# A nanobody against a bacterial Arm DNA-binding domain

Our target was a bacterial protein containing an Arm DNA-binding domain, and the sequence we used may cover just one domain of it.

Target: MRSTFKVLFYLKRNKKKTQSAVPVMGRITVNGTISQFSAKLTGPERLWEVRGGRAKGRSLEADRINRHLDDIRSQLDRHYRDIRDRES

The binder was a nanobody of 120 residues.

Starting design: EVQLVESGGGLVQAGGSLRLSCAASGFTVSDYIMYWYRQAPGKEREWVAAINTGGRTDYADSVKGRFTISRDNSKNTVYLQMNSLKPEDTAVYYCNVLILTSRGPIPDYWGQGTQVTVSS

Computed backbone of the complex, before any changes:
Amino acid sequence: MRSTFKVLFYLKRNKKKTQSAVPVMGRITVNGTISQFSAKLTGPERLWEVRGGRAKGRSLEADRINRHLDDIRSQLDRHYRDIRDRES
Amino acid sequence: EVQLVESGGGLVQAGGSLRLSCAASGFTVSDYIMYWYRQAPGKEREWVAAINTGGRTDYADSVKGRFTISRDNSKNTVYLQMNSLKPEDTAVYYCNVLILTSRGPIPDYWGQGTQVTVSS
Repeated sequence: MRSTFKVLFYLKRNKKKTQSAVPVMGRITVNGTISQFSAKLTGPERLWEVRGGRAKGRSLEADRINRHLDDIRSQLDRHYRDIRDRES
Repeated sequence: EVQLVESGGGLVQAGGSLRLSCAASGFTVSDYIMYWYRQAPGKEREWVAAINTGGRTDYADSVKGRFTISRDNSKNTVYLQMNSLKPEDTAVYYCNVLILTSRGPIPDYWGQGTQVTVSS
């Protein structure tokens, strides 16, 4: 059986243009089923790159955010592979 | 079944210390990123600290230098050592983990929380 797995990150947008810390959310797709979760951090809207789902630039803040997001993606990818292998 | 149980909260004077515990079951804490969050009255839940699978830690700016996250793998428990407590640290503290399971892609688990109250 062929299976799919994707994780991407986005800001929890509000209608007001706030410059304060905005929660970062994740979206996980497993075999066509989509779910959302908190990425467990906030970031300023000005640092966010929507297409890449990550913070832009080389600041310490951007690096911290992106390292955290990479840790989450790597962890969930490992969990997905473990589940897939047990069910194959 | 994943379970997280926080303990160690209480009433403490400003400048004091508390150590919170998060006892985990249903998974091995060293295999996952573990988090501490807090929620003050009338405010949204905010991230406090994280420890990744390799033991690397990270902290919110408001607690950096005062709080330390750690774990004891033999007890399957995560800790938050809170020093130099301020009234602004008053909140319910939660531990949290992201786990993808075979039952579905709902990777987010929370404990019940433990109250920390810092009086002036």

Numbering runs sequentially along each chain and follows no antibody scheme. The site combined a helical face of the target, from R64 to I83, with the neighboring strand residues S35 and F37 and the loop residue K40. The nanobody met it mainly through its three binding loops, CDR1, CDR2 and CDR3.

Every structure and outcome here is a model's prediction, untested in the laboratory. In each round, a script made changes to the working design, the best one so far, and the variant was compared with it.

## CDR1 and the surroundings of target K40

The first round combined Y32->D and Y35->D in CDR1. Y32 had rested against the target's Q75 and H79, while Y35 lay against K40 and hydrogen-bonded to H68. Predicted binding was much weaker, and the model could not place the variant reliably. Trading two broad rings for short, charged groups probably removed too much contact surface, though we could not divide the blame.

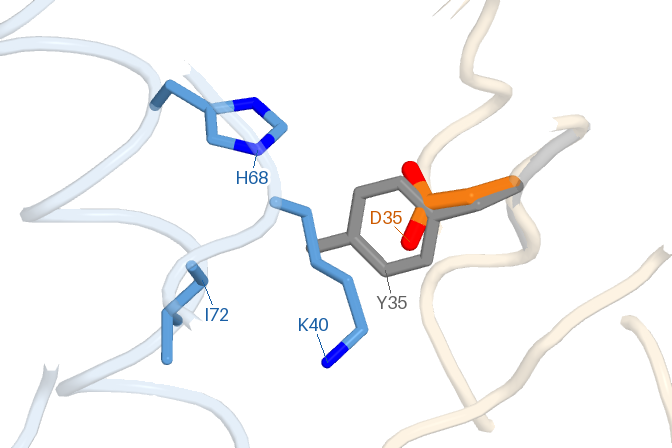
Y35->D, overlaid on the working design's pose near target K40, H68 and I72, with the old side chain gray, the new one orange and target residues blue. Dashes in these pictures mark polar contacts in a single prediction; the description keeps to bonds found in a majority of the models.

Round two paired Y35->L with L98->I in CDR3, where the leucine had touched target F37 and K40. Predicted binding came out weaker. L35 kept K40 but lost H68, and I98 exchanged F37 for I72 and a backbone hydrogen bond to Q75. Both side chains were still hydrophobic, so the reach of the tyrosine or the shape of the leucine may have mattered.

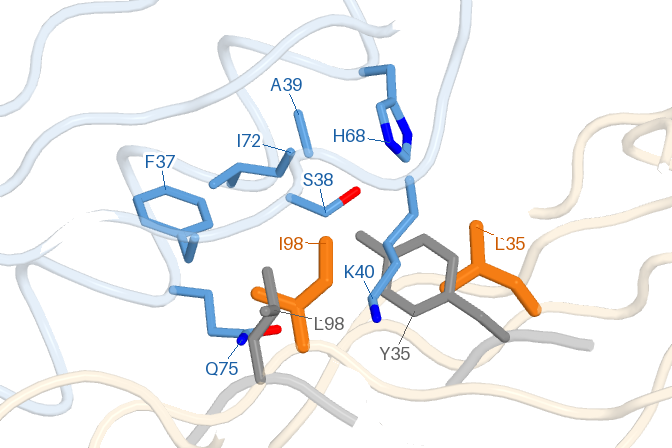
L98->I and Y35->L, with target F37, K40, H68, I72 and Q75.

Round three brought D31->N, T101->D and D108->E. The binder's D31 had made a backbone hydrogen bond to target R78, T101 had grazed I83, and D108 had formed a salt bridge with K40. Predicted binding was essentially unchanged, so we kept the starting design. N31 and D101 repeated the old contacts, while E108 preserved the bridge and also reached F37 and the backbone of S38. Either acid apparently suited the lysine, and the added contacts brought no net gain.

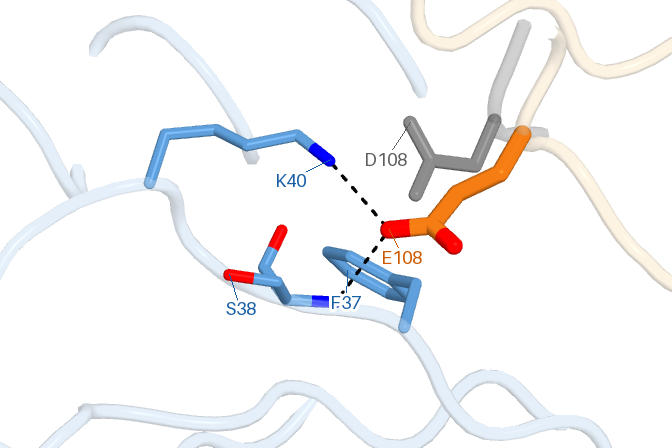
D108->E, with target F37, S38 and K40.

## Along the target's helical face

Round four made three changes, D31->G, R56->F and L100->D. D31 held its backbone bond to target R78, and R56 in CDR2 formed a salt bridge with D71, close to the like-charged R67. L100 in CDR3 nestled against H79, Y80 and I83. Predicted binding weakened sharply, with no dependable pose. Putting a charge on a largely hydrophobic patch was a plausible cause, but so was losing the salt bridge.

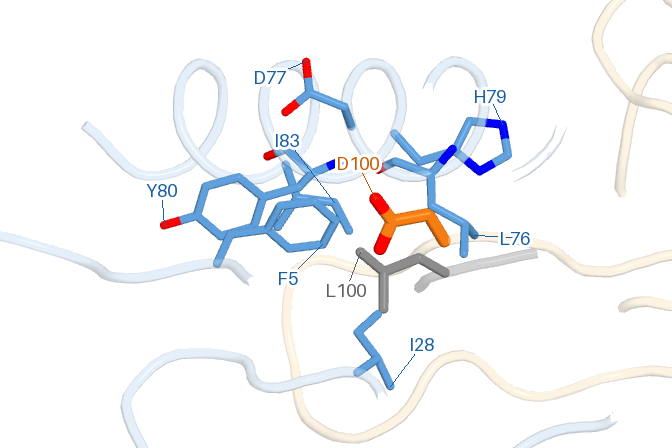
L100->D, overlaid on the working design's pose near target L76, H79, Y80 and I83.

In round five came I99->Y and T101->A, both in CDR3. I99 had no lasting contact with the target, and T101 only brushed I83. Predicted binding stayed about level, and the working design stood. Y99 also made no lasting contact, while A101 gained a backbone hydrogen bond to target H79 and nearby contacts were reshuffled. Neither side chain seemed to contribute much.

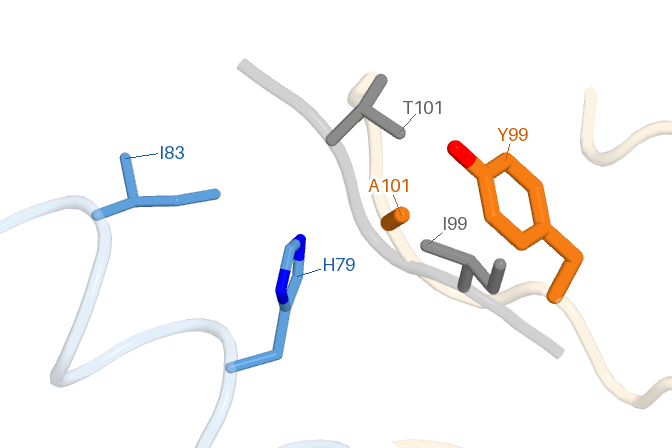
T101->A and I99->Y, with target H79 and I83.

Round six turned to CDR2, with N52->L and Y59->R. N52 had hydrogen-bonded to target D71, and Y59 had no regular partner. Predicted binding was stronger, and this became the working design. The pose shifted: L52 settled against target R67 and H68, and the binder's T53 took over hydrogen bonding to D71, while CDR1 gave up some contacts. The leucine may have added surface while its neighbor satisfied the acid. R59 made no consistent contact, but we could not exclude an indirect contribution.

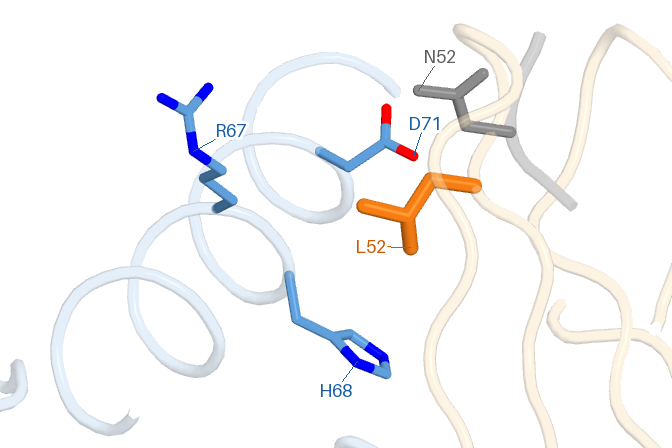
N52->L, with target R67, H68 and D71.

## CDR3 and the target's strands

Round seven tried G104->H with I106->V. In the working design, G104 lightly touched target S35, and I106 leaned on F37. The result was weaker predicted binding. H104 found no stable partner, V106 merely skimmed S35 and Q36, and the binder's S102 lost target F5 and H79. In this pose, the loop appeared to have loosened its hold without gaining a new one.

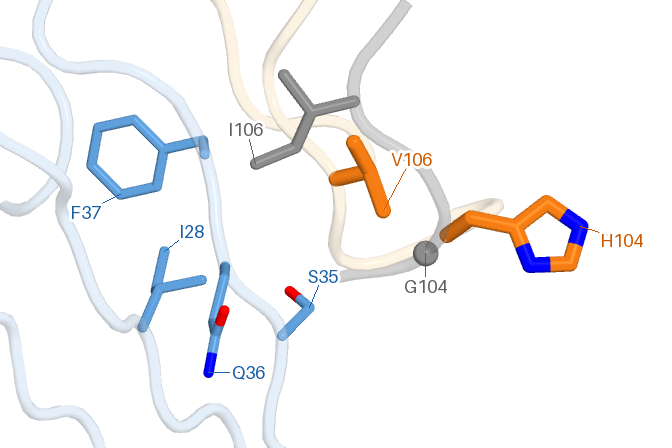
I106->V and G104->H, with target I28, S35, Q36 and F37.

Round eight combined P105->I with I106->V. P105 by then had no steady hold on the target, and I106 still lay against F37. Predicted binding was much stronger, and we carried both changes forward. The pose moved again, with I105 against target S35 and V106 tucked among I28, F37 and L76. The binder's Y32 and I33 also recovered contacts with the helix.

The same valine had sat quite differently one round earlier. Removing the proline's backbone constraint may have let it reach this hydrophobic patch between strands and helix.

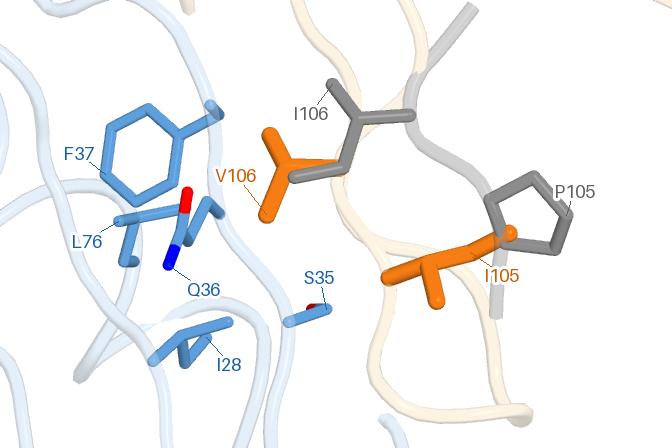
I106->V and P105->I, with target I28, S35, F37 and L76.

## CDR1, CDR2 and the CDR3 tip

For round nine, the changes were Y35->T, L52->I and D58->G. The binder's Y35 touched target K40 and H68, L52 now rested on D71, and D58 formed a salt bridge with R64. Predicted binding fell steeply, and no convincing pose emerged. Losing an aromatic ring and a charge pair together probably stripped too much from this side of the site.

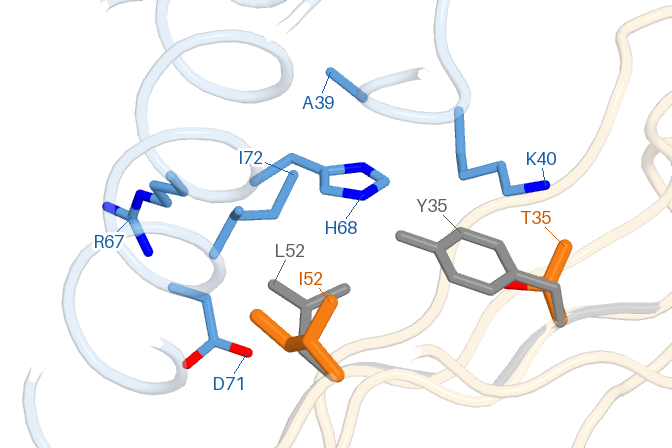
Y35->T and L52->I, overlaid on the working design's pose near target K40, R67, H68 and D71.

Round ten introduced Y32->I, S102->F and G104->V. Y32 lay against target Q75 and H79, S102 grazed I83 and E87, and G104 made a backbone hydrogen bond to S35. The model predicted far weaker binding and could not settle on an arrangement. A bulky phenylalanine and a branched valine may have crowded or distorted the CDR3 tip, and the loss of the Y32 ring could also have contributed.

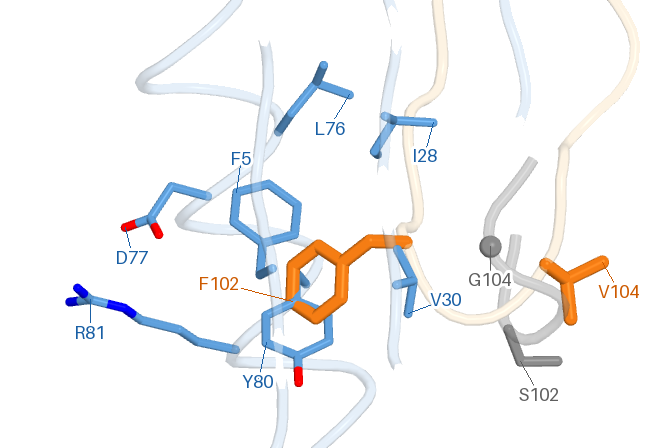
S102->F and G104->V, overlaid on the working design's pose near target F5, V30, L76 and Y80.

Round eleven paired R56->K with R59->Y, the original residue at that position. R56 sat against the target's like-charged R67, and R59 had no persistent contact. Predicted binding was much weaker. Yet K56 still touched R67, Y59 found no partner, and small gains appeared elsewhere, so the contacts did not explain the drop. At least one of the arginines apparently mattered.

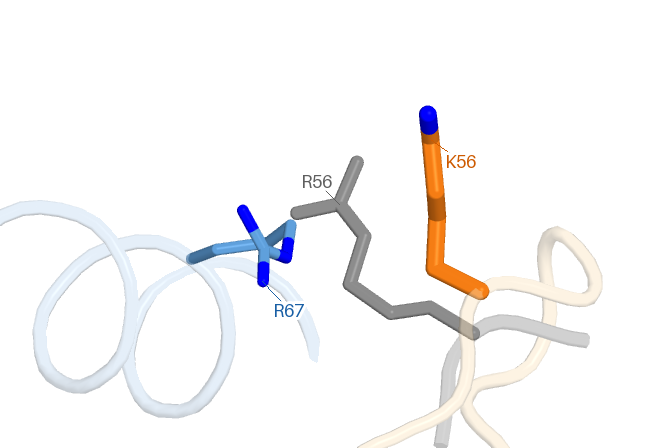
R56->K, with target R67.

Round twelve spanned all three loops, with D31->E, L52->Y and G104->H. D31 and G104 had made backbone hydrogen bonds to target R78 and S35, respectively, and L52 had touched D71. Predicted binding grew stronger, giving us a new working design.

E31 now made backbone bonds to both R78 and H79. Y52 lay against H68 and D71 and hydrogen-bonded to H68, while the binder's Y35 and T53 lost their bonds to those residues. H104 kept the S35 bond and reached V30 and Y80. Elsewhere, the binder's R56 regained its bridge to D71, and R59 and D61 engaged R64. No single change could claim the gain, but histidine 104 had found no partner in round seven, which suggested that the remodeled CDR3 now positioned it better.

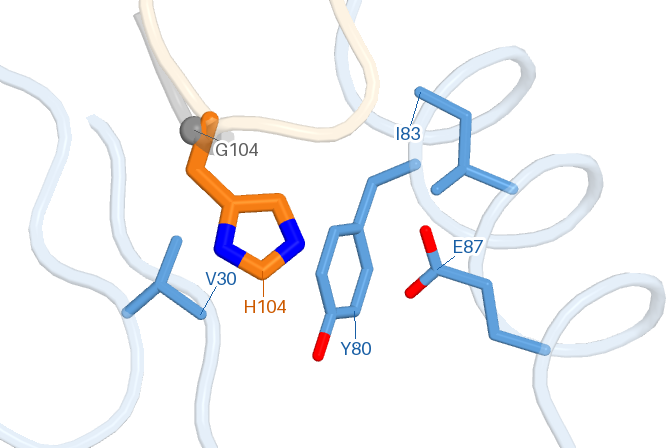
G104->H, with target V30, Y80, I83 and E87.

## Target K40 and the patch around Y80

Round thirteen stayed within CDR3: N96->E, L98->H and H104->W. N96 hydrogen-bonded to target K40, L98 touched F37 and K40, and H104 lay against V30 and Y80. The variant was predicted to bind more weakly. E96 formed a salt bridge with K40 and W104 added I83, but H98 lost F37. Those gains may not have repaid the cost of putting polar groups in a sheltered spot, especially as the binder's D108 already paired with K40.

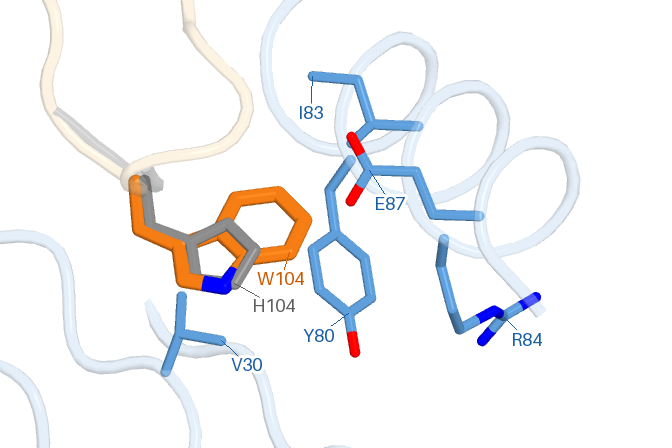
H104->W, with target V30, Y80, I83 and E87.

In round fourteen we saw Y35->V with N96->S. Both old residues contacted target K40, and Y35 also touched H68. Predicted binding was far weaker, and the placement became uncertain. Shortening both side chains probably left the lysine poorly enclosed.

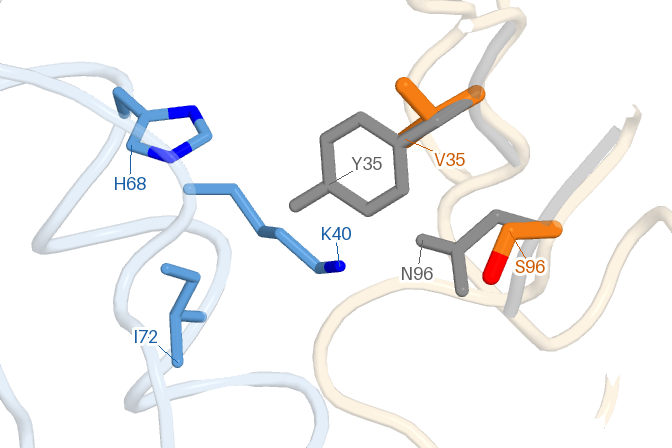
Y35->V and N96->S, overlaid on the working design's pose near target K40, H68 and I72.

Round fifteen combined I33->V and N96->Q. I33 in CDR1 had rested on target D71 and I72, with a backbone bond to Q75, and N96 had its bond to K40. These modest changes gave much weaker predicted binding. V33 touched only Q75, Q96 scarcely reached K40, and the binder's Y35 lost K40 as well. One carbon fewer here and one more there seemed enough to disturb a close fit.

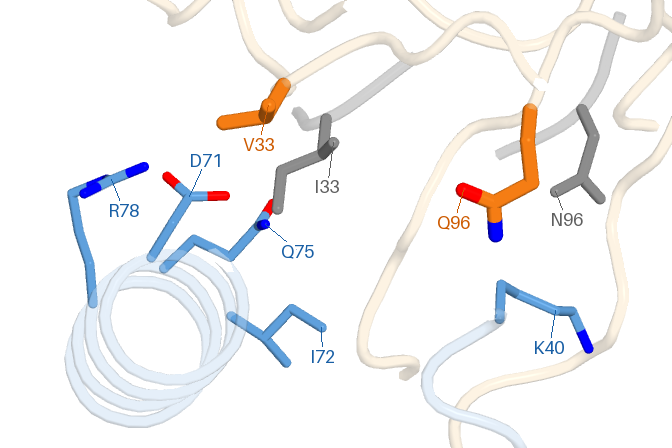
I33->V and N96->Q, with target K40, D71, I72 and Q75.

Round sixteen tested T101->M and H104->I. T101 had brushed target I83, while H104 contacted V30 and Y80 and bonded to S35 through the backbone. Predicted binding weakened greatly. M101 only skimmed I83 and R86, and I104 gave up the histidine's contacts for target T33. The binder's R59 and D61 also lost R64, although R103 gained a bridge to E87. Since position 101 had tolerated earlier changes, the isoleucine was the likelier cause, though it was never tested alone.

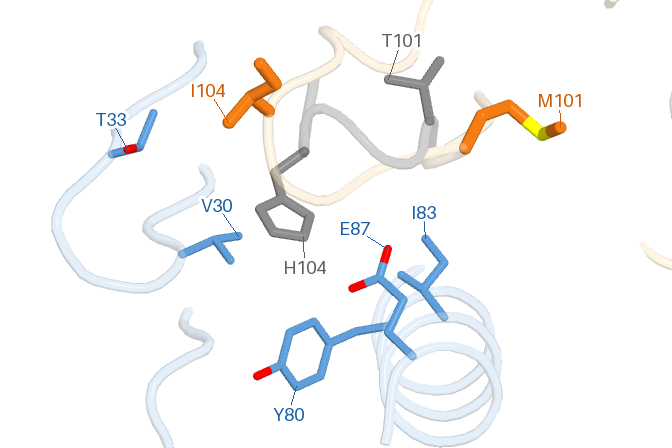
H104->I and T101->M, with target V30, T33, Y80, I83 and E87.

## The interface as a whole

The best design was the one from round twelve, with a confidently modeled interface and much stronger predicted binding than the start. It carried D31->E, N52->Y, Y59->R, G104->H, P105->I and I106->V.

Final design: EVQLVESGGGLVQAGGSLRLSCAASGFTVSEYIMYWYRQAPGKEREWVAAIYTGGRTDRADSVKGRFTISRDNSKNTVYLQMNSLKPEDTAVYYCNVLILTSRHIVPDYWGQGTQVTVSS

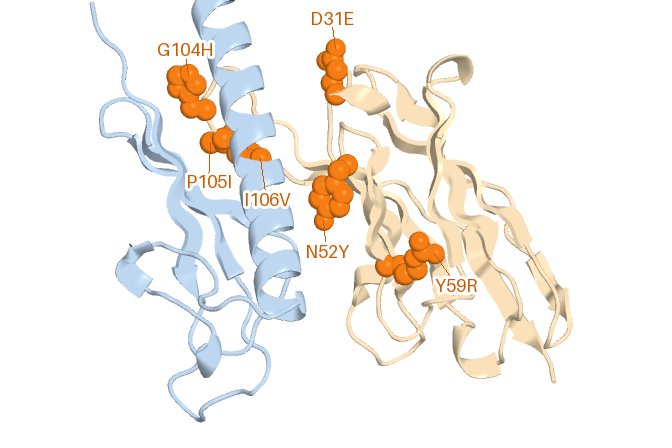
The whole final complex, with the target pale blue, the binder pale orange and the side chains that differ from the start as orange spheres.

The predictions favored a CDR3 that covered the hydrophobic surface between the target's strands and helix. That meant leucines at binder positions 98 and 100 against F37 and the H79, Y80 and I83 patch, and I105 with V106 reaching toward S35, I28 and L76. With that loop in place, a flat ring at 104 suited V30 and Y80.

Along the helix, they favored aromatic residues at binder positions 32, 35 and 52, with isoleucine at 33. Target K40 was best served by the binder's Y35, Y37, N96 and an acid at 108. Target R64 paired with the acids D58 and D61, and D71 with R56, in a CDR2 that also held R59.

Because changes always came in groups, the cautions remained tentative. The predictions argued against shrinking Y32, I33 or Y35, altering N96, putting polar groups at 98 or 100, or placing valine or isoleucine at 104. Throughout, they favored a close fit across the whole site over any one additional contact.